The target was a flavin reductase family protein from a Spirochaetota bacterium.

Target sequence: MARISIDPFETIPELLTRLRNPGLLLTCGKEGNPITIGWATLGVVWGKPIFTVLVRPSRYSFGLLRENGDFSVSVPAAGDKKMAKAVAWCGTNSGRDGDKYKGAGITKGDGIIIDTPYVAECPIHYECRRVNSNHVLDAEMDDEIRSRYYKEGDLHQVWWGEILGTWKTR

Starting minibinder: SSAFEQILELGMEIMFAGDEPFSEEFIASLLEDHLEENNIDVSGREDVSREEAEEILKSMFEDLNIDFDKLYEKIQ

The predicted pose of the binder on its target:
């Protein structure tokens, strides 16, 4: 089904609301590996619309993003309980262990600009290309954040994705 | 301090054993939906046993197709 192109910042309030509940689906790799993300930022950096996502080095998707810096972010519809269950599943199961599309009961949408698929059941998606990346810095980190999220190390890589396009279902 | 918050905190700990950080808001909404769907009322309770919290969460994870035992093993 055809999607229409929209301004990447038109839907920020809805995106940020969905980011907190249920989370968003970050898809990496040509074959697609959807993972749940609950931490992201969007804005303008280097004169570009930027979608920033965080992925731990221990994650399967880290290797996928290093190999291919294209990624999509799919935004579930408000109140979609089936998609909320899929989001919970994608955040607790690794692509190392099997086909996440079958496991989560979700469908690939063919990328419009990038080769990486999006999640067809999500009414809004972003297609992004890495323009920079860095690790969060242990030495600069607030002690509470370090103790809560990084006690075992594994500091998130920050991926700065230029938003190449944003689409929604008609 | 409340029973709901105790179940939620254990649920968050188990969900964090997965590979992604879930928000407290999302996990709370999953728990609220599960309790309502199963007619479980903890609103007047200040405390819950570890065993009861585990049973509720295991049932919730089964409904989500998530392997509770696999994740719980990781946090022990």

All structures and binding outcomes here were computed, and none was tested by experiment.

The first candidate changed the binder's E to K at position 20 and F to T at position 22, a large setback for predicted binding. No reliable pose emerged. E20 had formed a salt bridge with target R59, while F22 had rested against target T36, A88, G91 and T92. Reversing a charge and removing an aromatic ring may each have hurt. The starting design remained the template, the best so far and the base for further edits.

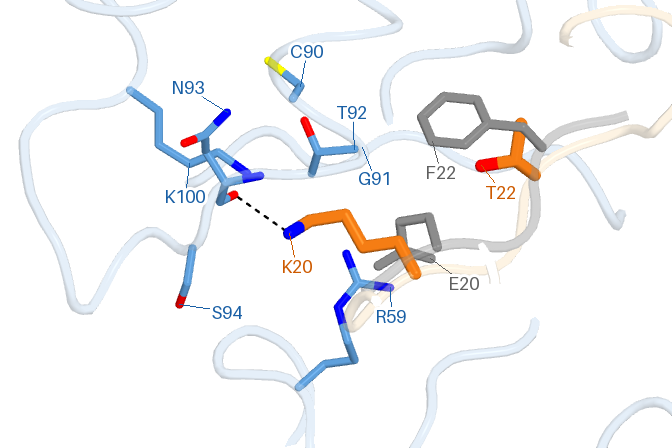
E to K at 20 and F to T at 22 near target R59, G91 and T92, with old side chains gray, new ones orange and target residues blue. Only one of the repeated predictions is pictured each time, with dashes for its possible hydrogen bonds; the discussion ignores those that don't recur across predictions.

After M to E at position 15 and E to W at position 25, predicted affinity stood far below the template's. Binder M15 had touched target T92, but glutamate found no lasting partner. Tryptophan lay against target R20 without the salt bridge that E25 had offered, so both a nonpolar contact and a charge pair were gone.

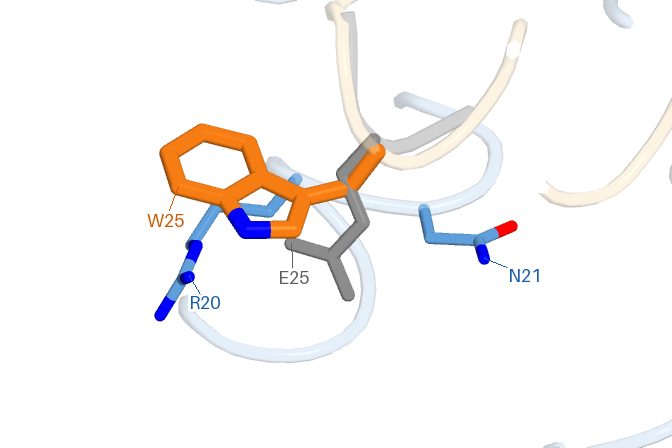
E to W at 25 beside target R20 and N21.

With P to D at position 21 and K to R at position 70, modelled binding strength was higher than the template's. Proline had touched only target W39. Aspartate also reached target I37 and G38, hydrogen bonding to the G38 backbone as proline cannot. Binder R70 traded lysine's salt bridge with target D97 for a hydrogen bond to the target T92 backbone. Meanwhile, binder E20 gained a salt bridge with target R56, and binder D19 let go of target R59. Either edit could have driven the gain, and both entered the template.

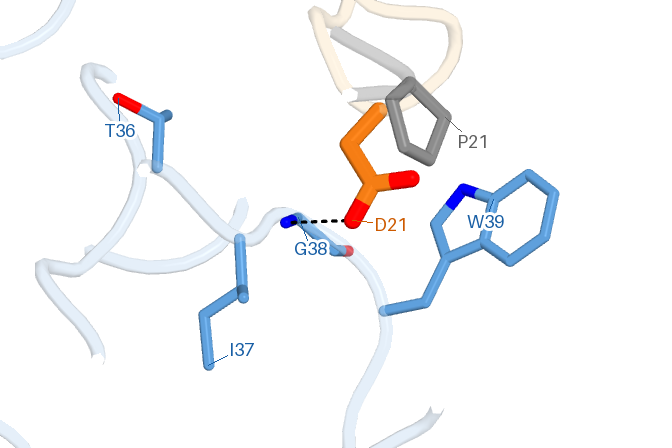
P to D at 21 beside target I37, G38 and W39.

Changing F to H at position 22 and D to Y at position 33 was predicted to leave the binder holding less tightly. Histidine stayed near target A88 and hydrogen bonded to the target G91 backbone, but lost phenylalanine's contact with target T92. Tyrosine gave up the salt bridge from binder D33 to target K81. The new hydrogen bond apparently could not cover the losses.

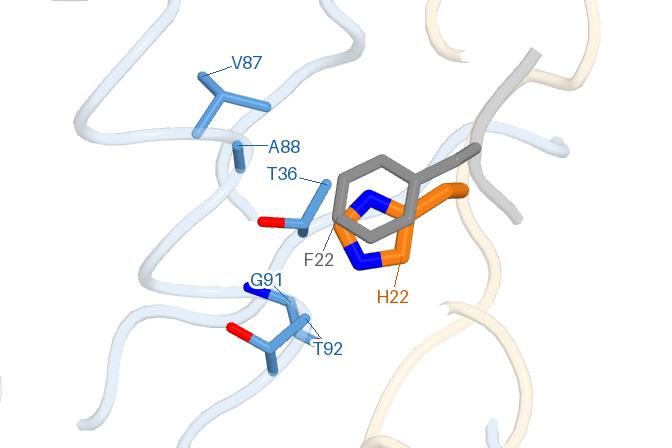
F to H at 22 among target T36, A88, G91 and T92.

The candidate with M to R at position 15 and E to I at position 20 engaged the target far less strongly in the prediction. Methionine had grazed target A88, whereas arginine sat near target R148, where like charges would repel. Isoleucine touched target G91 but lacked glutamate's salt bridge to target R56 and hydrogen bond to target H156.

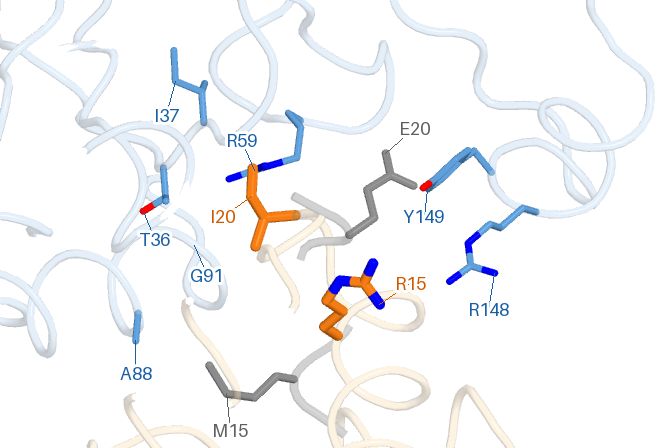
E to I at 20 and M to R at 15, with target R59, G91 and R148.

Introduced together, F to L at position 22 and E to R at position 25 were a major setback for computed binding. Leucine reached only target T36, leaving the A88, G91 and T92 surface that phenylalanine had covered. Arginine turned the attraction to target R20 into a meeting of positive charges, a plausible second penalty.

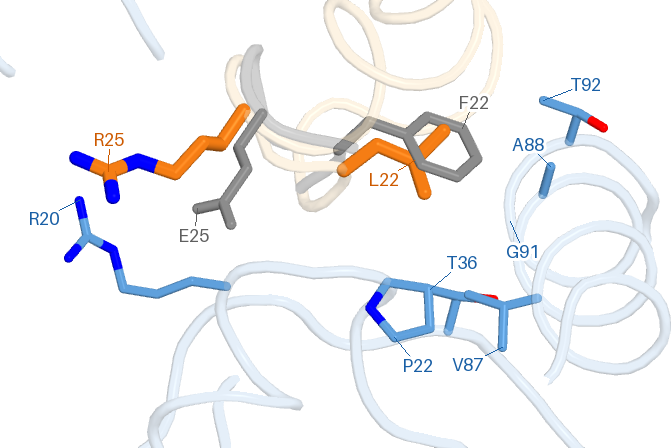
F to L at 22 and E to R at 25, with target R20, T36 and A88.

Expected affinity after G to Y at position 18 and I to W at position 66 fell far below the template's. Tyrosine leaned on target T92, which glycine had only skimmed. Tryptophan hydrogen bonded to T92 but lost isoleucine's contact with target W89. Binder N65 and R70 also lost their hydrogen bonds to target W89 and T92, suggesting that the added bulk displaced its neighbours.

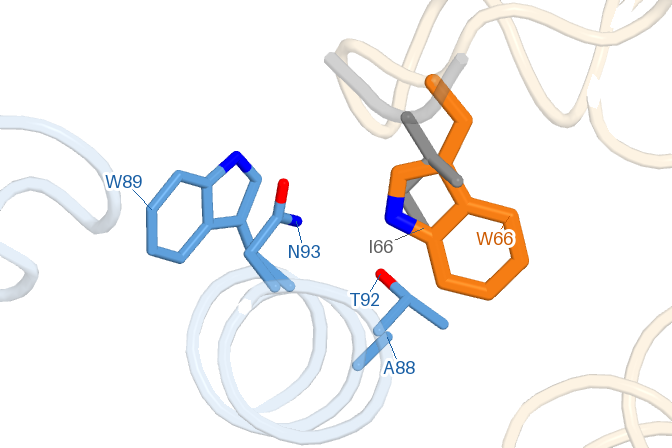
I to W at 66 beside target A88, W89 and T92.

For M to I at position 15 with S to W at position 29, predicted binding strength was much lower. Isoleucine lost methionine's light touch on target A88. Tryptophan spread over target N21, K81 and A84, where serine had just brushed N21. Yet binder E20 came away from target W39 and R56, so the extra coverage may have disturbed the binder's loop.

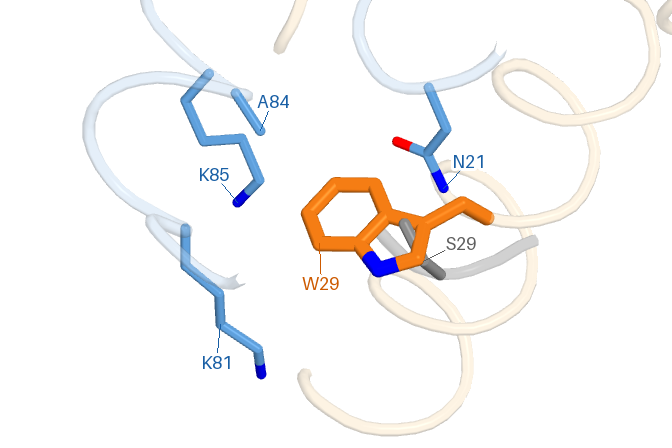
S to W at 29 beside target N21, K81 and A84.

The edits L to I at position 64 and L to A at position 71 left the modelled binder far less tightly bound. Isoleucine met target K85 just as leucine had, but alanine seemed too short to reach target T92. Binder E20 and D21 also lost hydrogen bonds, to target H156 and G38, hinting at a wider shift.

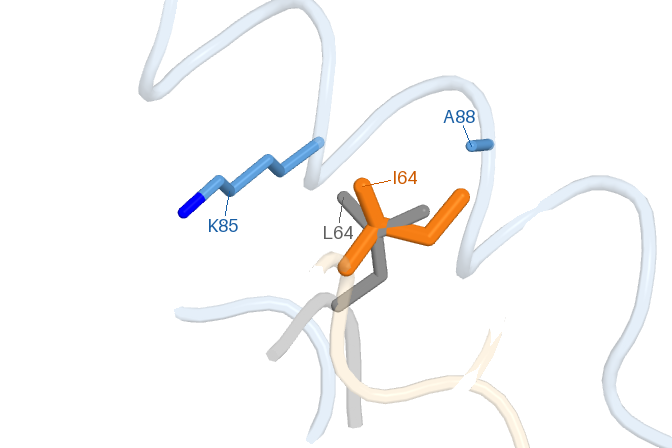
L to I at 64 beside target K85 and A88.

With E to M at position 20 and D to Y at position 21, the binder was predicted to engage far less strongly than the template. Methionine met target T92 in place of W39, R56 and H156. Tyrosine touched target W39 and Y149 and hydrogen bonded to R56, but gave up aspartate's bond to target G38. Removing both acids near a target arginine may have cost more than the new contacts returned.

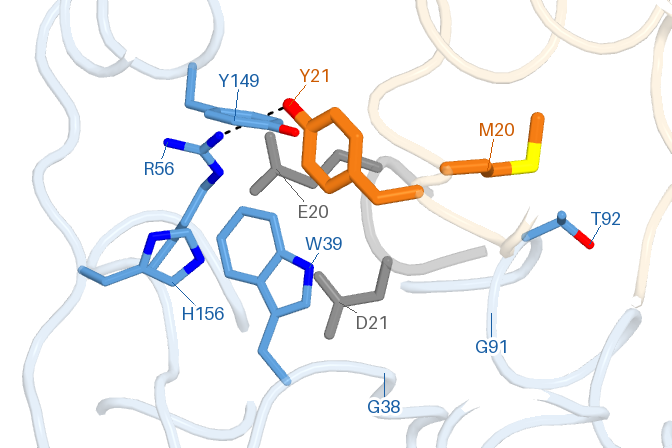
D to Y at 21 and E to M at 20, with target W39, R56, T92 and Y149.

Together, D to G at position 21 and N to D at position 65 were about neutral for predicted binding. Glycine only grazed target G38 and W39. Binder D65 kept the backbone hydrogen bond to target W89 and added a salt bridge with target K85. A gain may have offset a loss, or neither mattered much. The template stayed unchanged.

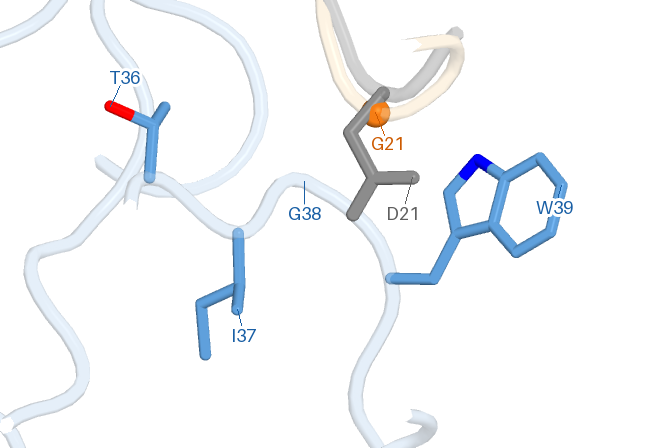
D to G at 21 near target G38 and W39.

After M to I at position 15 and F to W at position 26, computed affinity stood far below the template's. Isoleucine brushed target T92 instead of A88. Binder F26 had nestled among target N21, P22, A84, V87 and A88, and tryptophan retained only P22 and A88. The larger ring probably fitted that mostly nonpolar patch poorly.

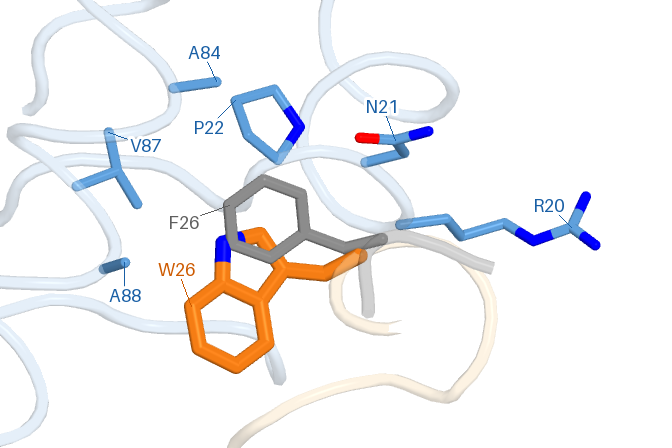
F to W at 26 among target N21, P22, A84, V87 and A88.

Predicted binding strength for L to W at position 30 with R to I at position 70 was also much lower. Leucine had lightly touched target A88, while tryptophan lay against target K85. Isoleucine could not replace arginine's hydrogen bond to target T92. Binder F26 lost target A84 too, perhaps nudged by its bulky new neighbour.

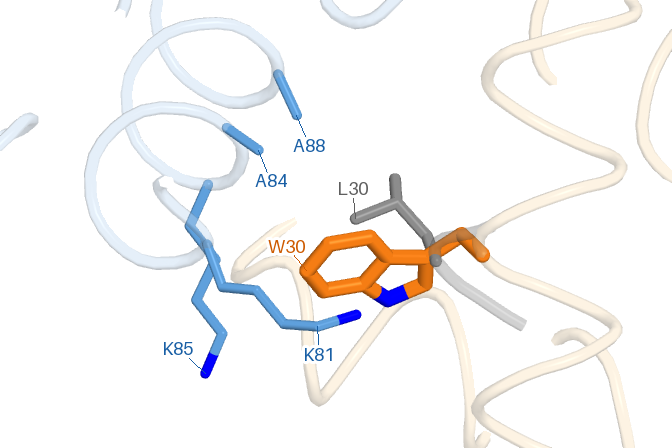
L to W at 30 near target K85 and A88.

Changing E to K at position 20 and L to V at position 71 was expected to loosen binding greatly. Lysine touched target G91, abandoning glutamate's partners, target W39, R56 and H156. Valine, like alanine earlier, fell short of target T92, which suggested that reach mattered at binder position 71.

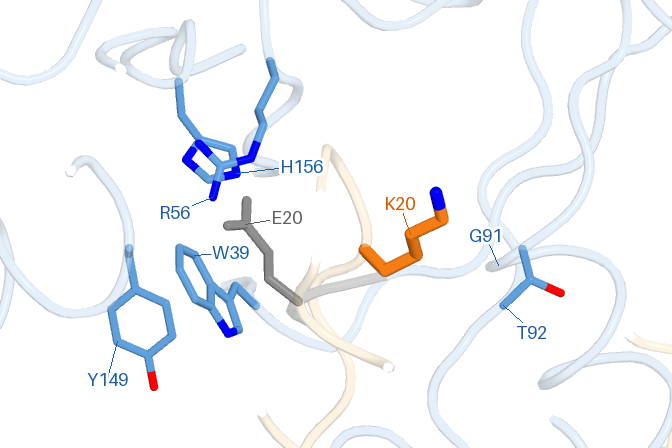
E to K at 20 with target W39, R56, G91 and H156.

The candidate with F to M at position 16 and E to G at position 20 engaged the target more strongly in the prediction. Phenylalanine had only skimmed target R148. Flexible methionine settled against target W39 and Y149, and its backbone hydrogen bonded to target R59, as did those of binder G18 and D19. Glycine gave up glutamate's side-chain contacts and made a backbone-to-backbone hydrogen bond with target G91. It may have freed the loop to reseat while leaving room for methionine, though the edits were never tried separately. Both were carried into the template.

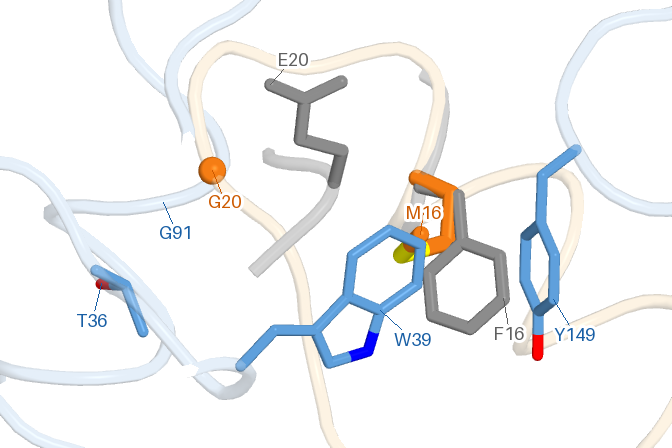
E to G at 20 and F to M at 16 with target T36, W39, G91 and Y149, the old binder laid onto the new pose.

Introduced into this template, G to N at position 18 and D to E at position 69 were a setback for predicted binding. Position 69 made no lasting target contact with either acid. Asparagine lost glycine's backbone bond to target R59, and binder D19 lost its bonds to target R59 and G91. The loop may have depended on a shape that glycine adopts easily.

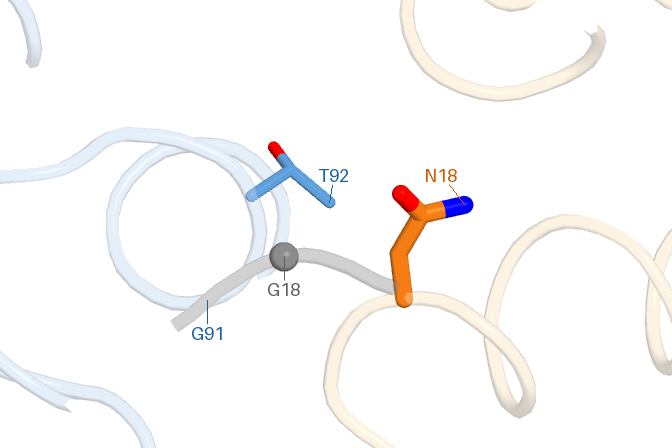
G to N at 18 near target G91 and T92.

Modelled affinity after D to Y at position 19 and S to Y at position 23 stood below the template's. Binder Y19 preserved the backbone bonds to target R59 and G91 and added contact with target T92 and N93. Binder Y23 still touched target R20 but lost serine's hydrogen bond to its backbone. That loss, or removing an acid beside target R59, may have outweighed the added surface.

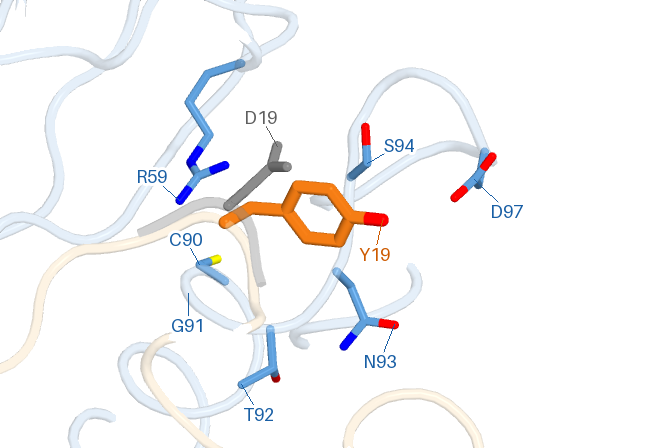
D to Y at 19 among target R59, G91, T92, N93 and S94.

The best design overall combined F to M at position 16, E to G at position 20, P to D at position 21 and K to R at position 70. Its predicted binding was far better than the starting design's, with a confidently modelled interface.

Final minibinder: SSAFEQILELGMEIMMAGDGDFSEEFIASLLEDHLEENNIDVSGREDVSREEAEEILKSMFEDLNIDFDRLYEKIQ

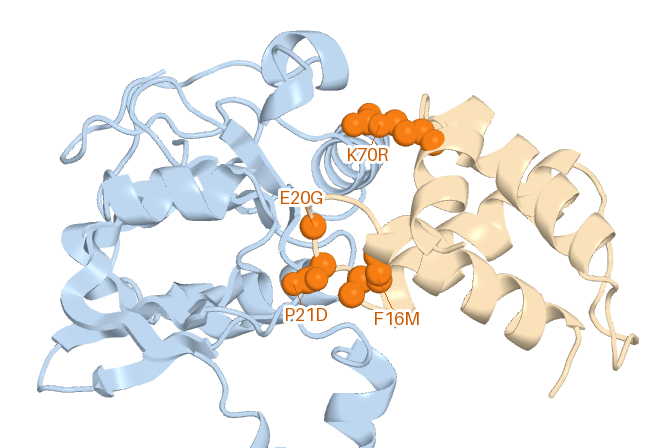
The final complex, with the target pale blue, the binder pale orange and side chains that differ from the start as orange spheres.

Since edits always came in pairs, preferences at single positions remain inferences. The predictions favored a binder loop that gripped through its backbone: G18 and D19 bonded to target R59, D19 and G20 to target G91, and D21 to target T36 and G38. Glycine suited positions 18 and 20, and aspartate suited 21, although glycine there was tolerated alongside D65.

Around that loop, they favored nonpolar side chains of the right size. Binder M16 lay against target W39 and Y149, and F26 against target P22, A84 and A88. Binder M15, F22 and I66 shared target A88 and T92, with L71 also reaching T92 and L64 resting on target K85. The favored polar partners were binder E25 for target R20, D33 for target K81, and a small hydrogen-bonding S23 for the target R20 backbone. Binder R70 arrived with an improvement but had no clear target contact in the final model.

The predictions argued against positive charges at binder positions 15, 20 and 25, near the target's arginines, and against replacing F22 or shortening L71. They also disfavored added bulk: every candidate that introduced tryptophan or tyrosine was predicted to bind less well, even when the new ring touched more of the target.